Client: My target is a phage integrase from Enterobacterales, with this sequence: MKLSHADMRWNELMDEYFFCRSVRVATEWSYLKVLNGFRKFVGETLLPEDIRQQHVREWKREVLKKQNRSTHTWNNKVRHMRAIFNFACSSTLLNLSENPFDGMSDRKRNVRKH

The starting nanobody is: QVQLVESGGGLVQAGGSLRLSCAASGATSGLILMTWFRQAPGKEREFVAAVHWNSGRATYLPSVKGRFTISRDNAKNTVYLQMSSLKPEDTAVYYCGGFSLNSYSEGPGPDYWGQGTQVTVSS

Structure prediction before any mutation:
Amino acid sequence: MKLSHADMRWNELMDEYFFCRSVRVATEWSYLKVLNGFRKFVGETLLPEDIRQQHVREWKREVLKKQNRSTHTWNNKVRHMRAIFNFACSSTLLNLSENPFDGMSDRKRNVRKH
Amino acid sequence: QVQLVESGGGLVQAGGSLRLSCAASGATSGLILMTWFRQAPGKEREFVAAVHWNSGRATYLPSVKGRFTISRDNAKNTVYLQMSSLKPEDTAVYYCGGFSLNSYSEGPGPDYWGQGTQVTVSS
């Protein structure tokens, strides 16, 4: 049986995240499903600390353009992933200085003309 | 791919005890969270208990808290549900479920399911 280094690092991150958050189990599995979708897209060999904004932009194109999902669906995925990476950035678990999911939401724009 | 096999179900009188087991095999390296669900006839499948694979932290349905204990043995890739003070309303098929980083399913709940084991509590 082969144990992936990437699998171990993501497991460490998610175990620590859920330990610190004390959320209901239904919330935990919704986070895991979003994470699994992201990892499947970018490659399951990437470590949490290897994720860059370019990976997230490419995933955004996949979700919104190729899969033709709504902006609400995309924003929900970003919300989950940004929460995980905010935790990662605020701890010593990963060597991350920036959250790669910051600024990736598509927000409704209110335009006022005067 | 992970395979889950439950065992330990049976017929027991109210007030009695049973211990359910769930053996995991296959690509188990990514397992994070193991769960028990149950389904009574004509009802939706409901969450019973969960245990985190690495930390051992457990979570329970309120109606079973204090009566059921979930635990795991990482060396054996096995999860247990110790059931005590059983009541007729605990009668159901009990399912083991699992989440891993190497799985993907489209439905709600766990990515992997066992076949279930029947628990029947007589009054």

How does it sit?

Consultant: It lies across a mostly helical surface. Numbering each chain sequentially, its CDR2 meets target D15, F18, F19 and E28, while framework F37 and F47 cover target W29 and V25. CDR1 touches target L3, N11 and L32. In CDR3, F99 rests on target W29 and L32, and the backbone hydrogen-bonds to target K33 and N36. All structures and effects here come from computation, not from experiment.

Client: What happens in the first round, with H52F + S103V written as swaps: H52->F + S103->V?

Consultant: The modelled interaction gets stronger. In CDR2, H52 lies against target F18 and hydrogen-bonds to E28. Phenylalanine gives up that bond but covers both D15 and F18, a patch that may favor a nonpolar ring. V103 keeps the backbone bond to target N36, and the binder gains contacts with M1 and L3. The swaps share the credit, and both enter the parent sequence.

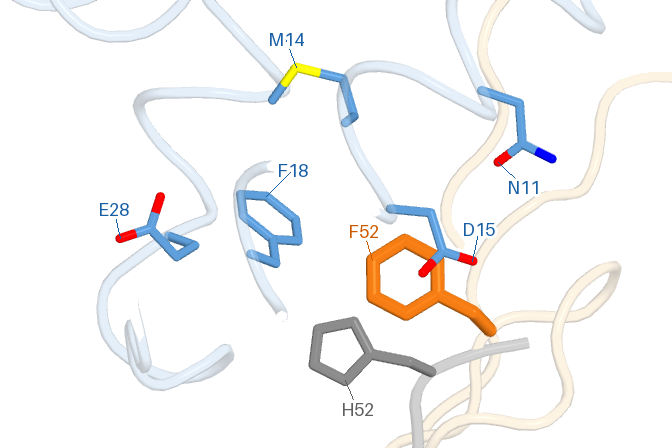
H52->F is shown near target D15, F18 and E28, with the old side chain gray, the new one orange and target residues blue. Dashes in these pictures mark polar contacts in a single prediction; only those that persist from model to model count as bonds in the text.

Client: And I32->T in CDR1?

Consultant: Predicted affinity increases. The smaller threonine keeps target N11 but lets go of L3. Meanwhile, binder F52 and F99 reach target M14, and binder L33 reaches F18, so the benefit may come from neighbors settling closer. T32 is carried forward.

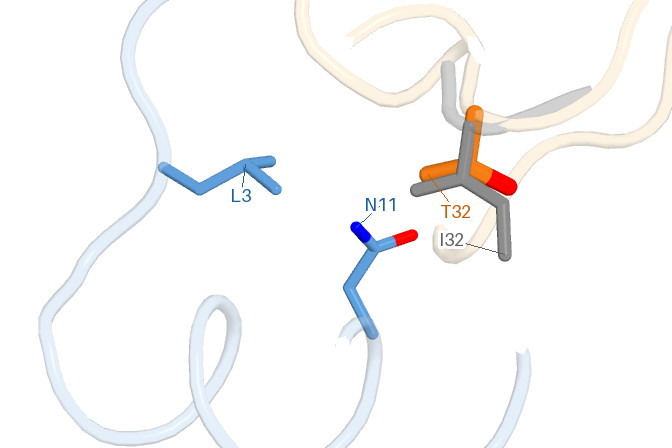
I32->T is shown with target L3 and N11.

Client: What about R57->A?

Consultant: This is expected to be a much weaker binder. In the parent sequence, this CDR2 arginine forms salt bridges with target D15 and E16 and lies against F19. Alanine has neither the charge nor the reach, which probably explains why no reliable binding arrangement emerges. R57 stays.

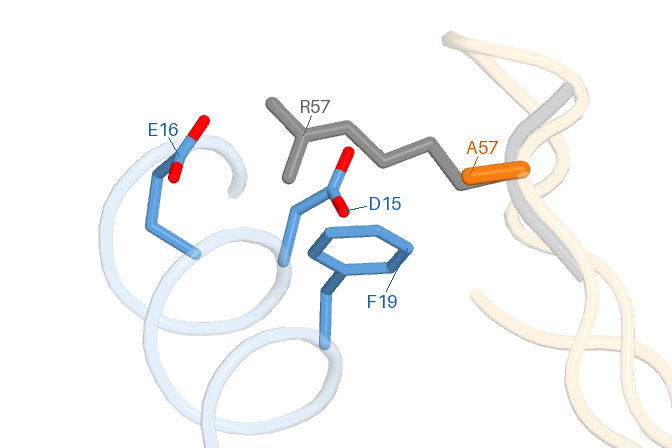
R57->A, overlaid on the earlier design's pose, is shown with target D15, E16 and F19.

Client: How does F99->L + S105->A fare in CDR3?

Consultant: Predicted affinity decreases sharply, and the model cannot place the binder with confidence. F99 spreads across target M14, W29, L32, K33 and N36, while S105 hydrogen-bonds to K33. Leucine offers less surface and alanine lacks the hydroxyl, so either could be responsible. Neither is kept.

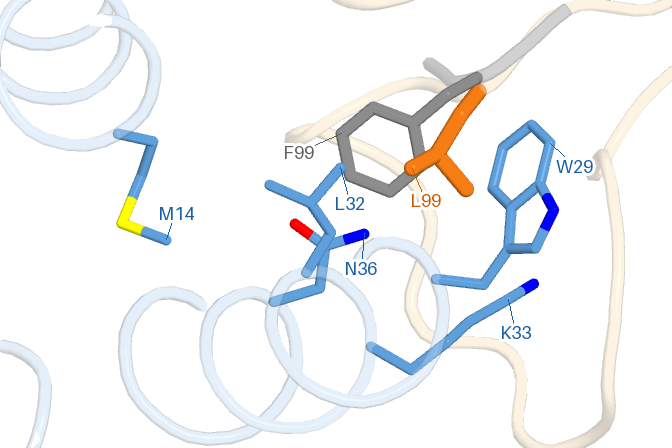
F99->L is shown among target M14, W29, L32, K33 and N36.

Client: Next is S55->L + Y104->P.

Consultant: The modelled interaction gets much weaker, with no dependable structure for the complex. Binder S55 hydrogen-bonds to target D15, which a leucine side chain cannot do. Y104 leans on target K40, and proline there might distort CDR3. I cannot separate the effects, and the pair is dropped.

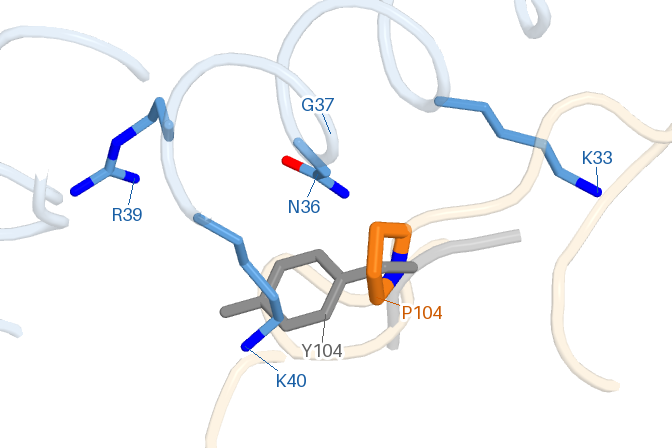
Y104->P is shown near target N36, G37, R39 and K40.

Client: What does T32->I + Y104->D do?

Consultant: We expect a stronger binder, and it becomes the parent sequence. I32 regains target L3, while D104 touches K40 as the tyrosine did. This design differs from the first round's only at position 104 and is predicted to bind better, which points to that swap. A small polar residue may suit the surroundings of target R39 and K40, although no salt bridge appears.

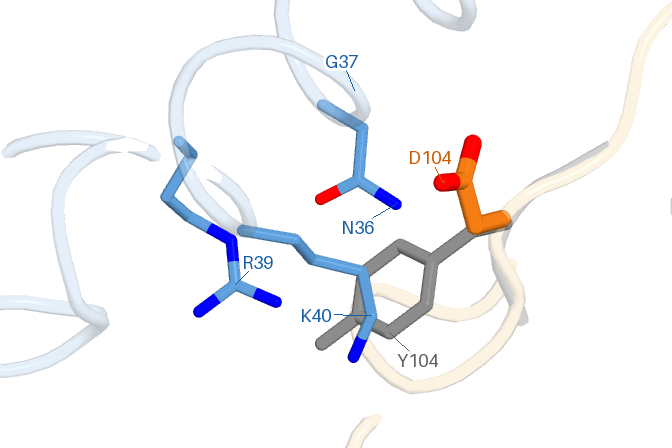
Y104->D is shown beside target N36, G37, R39 and K40.

Client: And F99->N + V103->T?

Consultant: There is a large decrease in predicted affinity. N99 hydrogen-bonds to target W29 in place of the ring's packing on W29 and L32, and T103 loses the backbone bond to N36. The binder shifts, releasing target M1 and L3. The new polar bond apparently cannot make up for these losses, so both swaps are discarded.

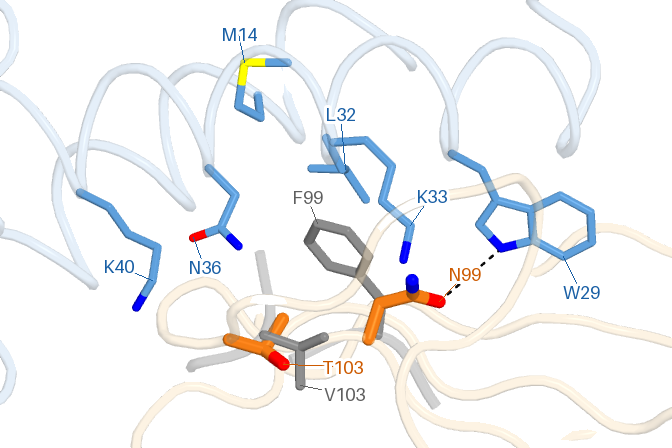
F99->N + V103->T is shown with target W29, L32, N36 and K40.

Client: What about F52->L alone?

Consultant: The modelled interaction becomes far weaker. F52 spans target M14, D15 and F18, whereas leucine reaches only D15, and the binder's contacts with M1 and L3 also go. Hydrophobicity alone seems insufficient without the ring's breadth. F52 remains.

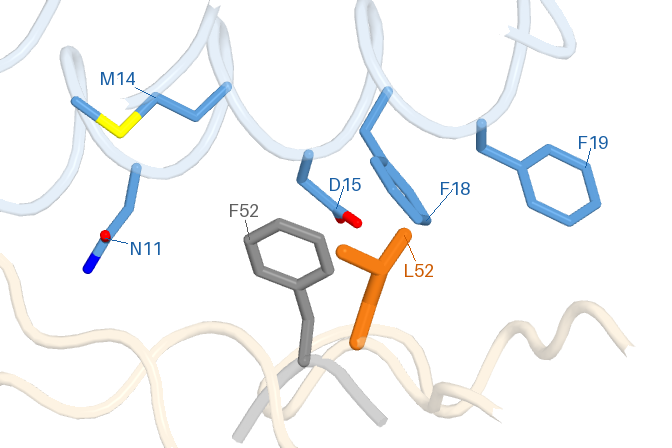
F52->L is shown against target M14, D15 and F18.

Client: Does T59->M in CDR2 make a difference?

Consultant: Predicted affinity is essentially unchanged. Threonine only grazes target F18 and V25, while the longer methionine settles on F18 and F19. The contacts don't explain why this brings no gain. The parent sequence keeps T59.

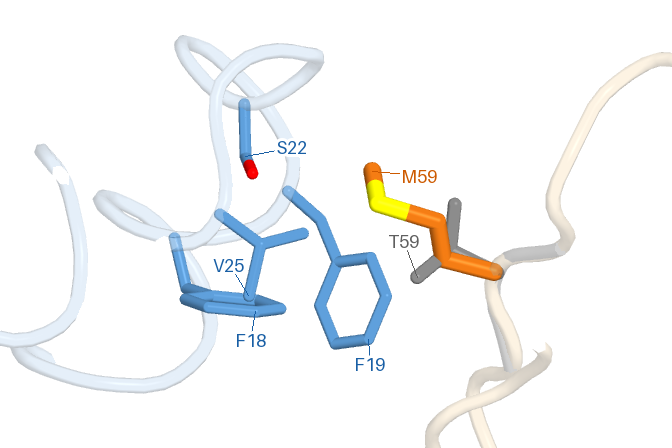
T59->M is shown near target F18, F19 and V25.

Client: How about N102->D + G107->A in CDR3?

Consultant: The modelled interaction strengthens, and both are carried forward. N102 merely brushes target R39 and K40, whereas D102 makes a backbone hydrogen bond to K40. A107 retains glycine's backbone bond to target K33 and may steady the loop, since alanine is less flexible. This round cannot say which swap matters more.

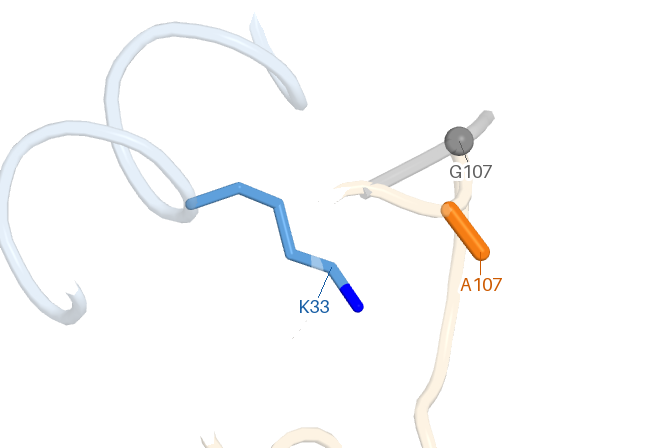
G107->A is shown beside target K33.

Client: What follows from D102->Y?

Consultant: It is expected to be a weaker binder. Tyrosine packs against target D7 and hydrogen-bonds to it, but the backbone bond to K40 is lost. A bulky ring may fit this part of the loop less well than a short polar side chain. D102 stays.

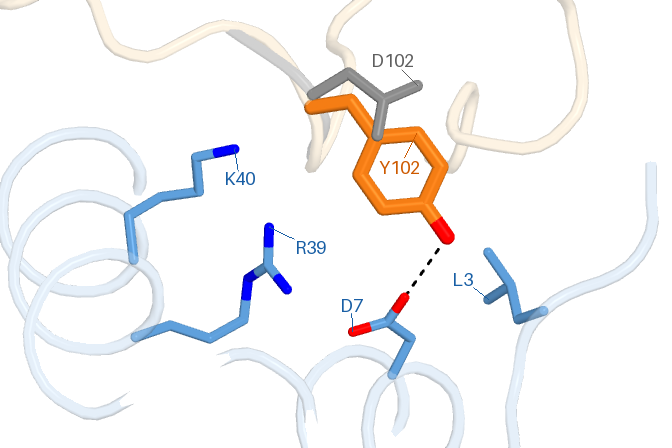
D102->Y is shown with target L3, D7, R39 and K40.

Client: And F52->V?

Consultant: Predicted affinity decreases steeply, leaving no trustworthy placement. F52 now covers target M14, D15, F18 and F19, and short, branched valine presumably cannot fill that space. This agrees with the leucine result, and the ring is retained.

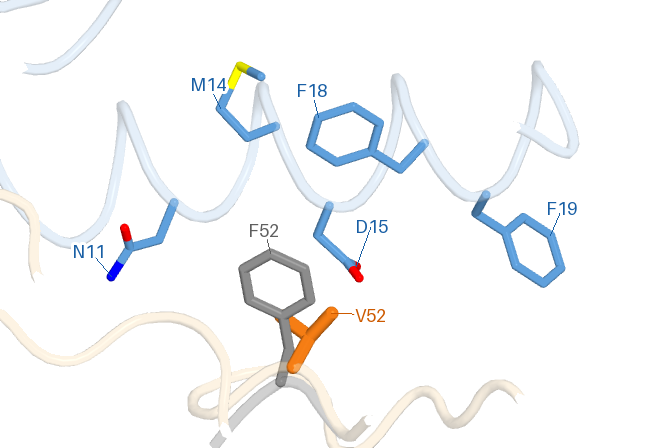
F52->V is shown with target M14, D15, F18 and F19.

Client: What happens with F99->L + P110->V?

Consultant: A much weaker binder is expected. L99 keeps target L32 and K33 but loses W29 and N36, while V110 touches W29 as proline does. The binder moves, and CDR1 loses target M1, L3 and N11. Neither swap is kept. Every replacement of F99 so far fares badly, suggesting the ring matters, though each comes with a second swap.

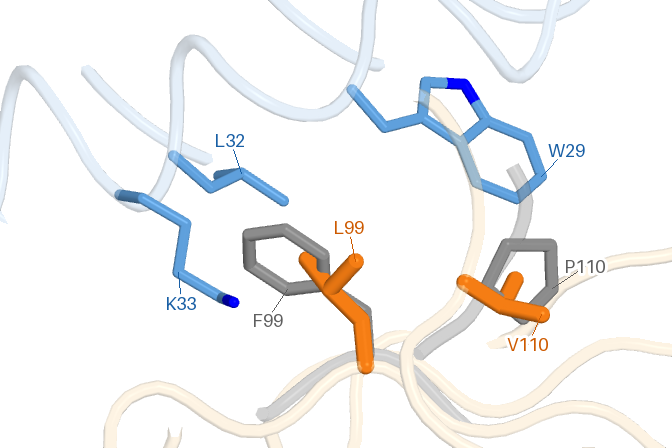
F99->L + P110->V is shown near target W29, L32 and K33, with the old binder overlaid on the new pose.

Client: And D102->N + D104->N?

Consultant: The modelled interaction stays about the same. N102 loses the backbone bond to target K40, and N104 still rests against that lysine. Negative charge therefore seems unnecessary here, which hints that A107 contributes to the earlier gain. The parent sequence is unchanged.

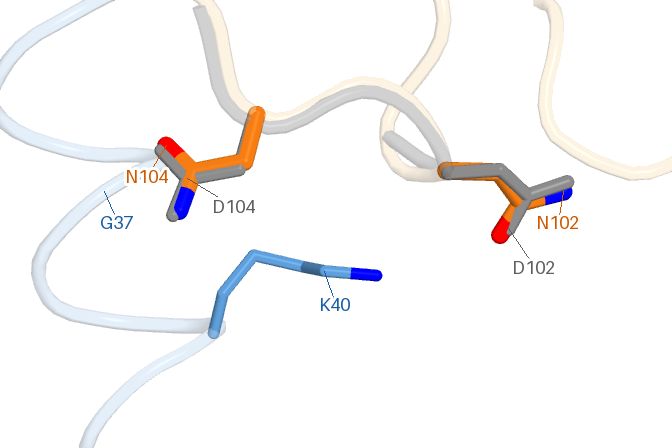
D102->N + D104->N is shown with target G37 and K40.

Client: How does S100->D + A107->G turn out?

Consultant: Predicted affinity decreases. Either residue at 100 only skims target N36, and G107 keeps the backbone bond to K33, but binder F37 loses target W29. A looser loop or a poorly accommodated charge could be the cause, and the local contacts don't decide it. Both are set aside.

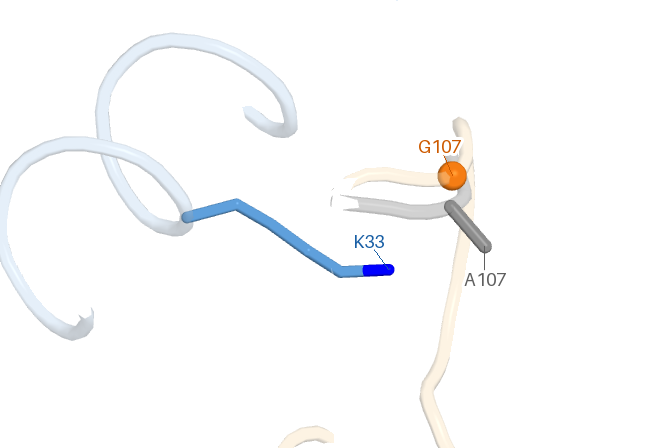
A107->G is shown next to target K33.

Client: What about R57->F + T59->Y?

Consultant: The modelled interaction weakens greatly, and no convincing complex emerges. Phenylalanine cannot reproduce the arginine's salt bridges to target D15 and E16, and tyrosine may crowd F18 and F19, where T59 sits. The earlier alanine result makes the lost arginine a likely cause. Neither is adopted.

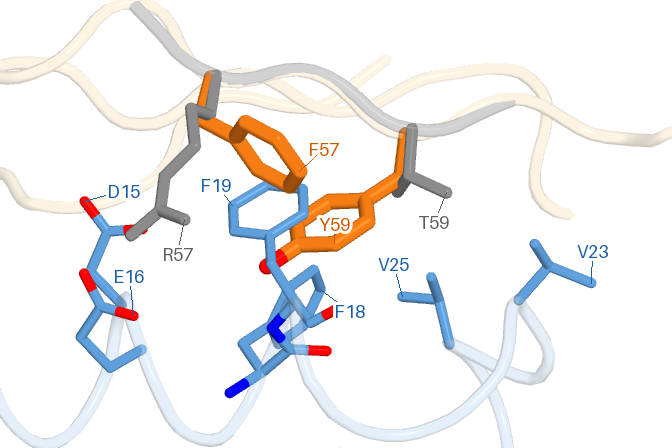
R57->F + T59->Y, overlaid on the earlier design's pose, is shown with target D15, E16, F18 and F19.

Client: And L101->M + G109->V?

Consultant: This is expected to be a far weaker binder, so it is rejected. Like leucine, M101 contacts target D7, M14 and R39, with backbone bonds to N36 and R39. V109 keeps the backbone bond to K33, and binder I32 loses target L3. So little change hardly explains the drop, though valine might strain a backbone shaped for glycine.

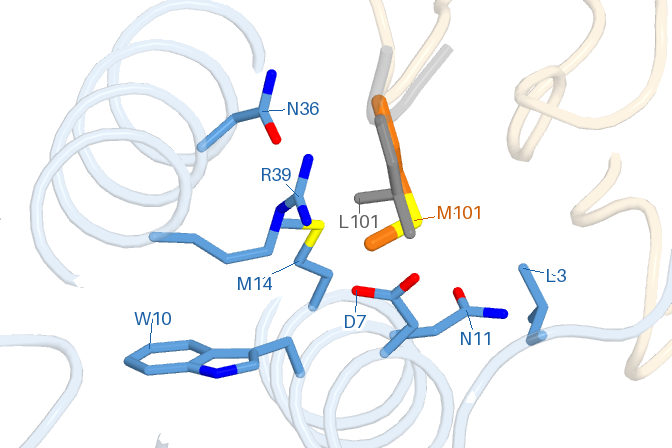
L101->M is shown among target D7, M14, N36 and R39.

Client: Which design comes out best overall?

Consultant: The one from round ten, carrying H52->F + N102->D + S103->V + Y104->D + G107->A. It has a confidently modelled interface and is expected to be a much stronger binder than the start. Its sequence is: QVQLVESGGGLVQAGGSLRLSCAASGATSGLILMTWFRQAPGKEREFVAAVFWNSGRATYLPSVKGRFTISRDNAKNTVYLQMSSLKPEDTAVYYCGGFSLDVDSEAPGPDYWGQGTQVTVSS

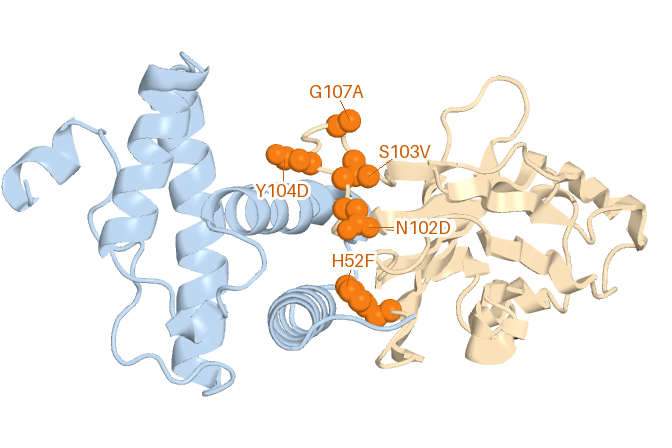
The final complex is shown with the target pale blue, the binder pale orange and side chains that differ from the start as orange spheres.

Client: So what does this target want from a binder?

Consultant: The predictions favor phenylalanine at binder position 52, spanning target M14, D15, F18 and F19, and arginine at 57, pairing with D15 and E16. These have the clearest support. Phenylalanine at 99, over target W29 and L32, also looks important, though it is never swapped alone.

They also favor a CDR3 whose backbone bonds to target K33, N36, R39 and K40, with L101, V103, A107 and G109 in place and small polar residues at 102 and 104. Binder D111 pairs with target K33, and E106 with R69 and K77, but neither is tested. Position 32 accepts isoleucine or threonine, and 59 accepts threonine or methionine.

The predictions argue against smaller aliphatic residues at 52, losing the arginine at 57, and tyrosine at 102 or 104. On the less certain evidence of paired swaps, they also discourage replacing S55, F99 or G109, or putting proline at 104.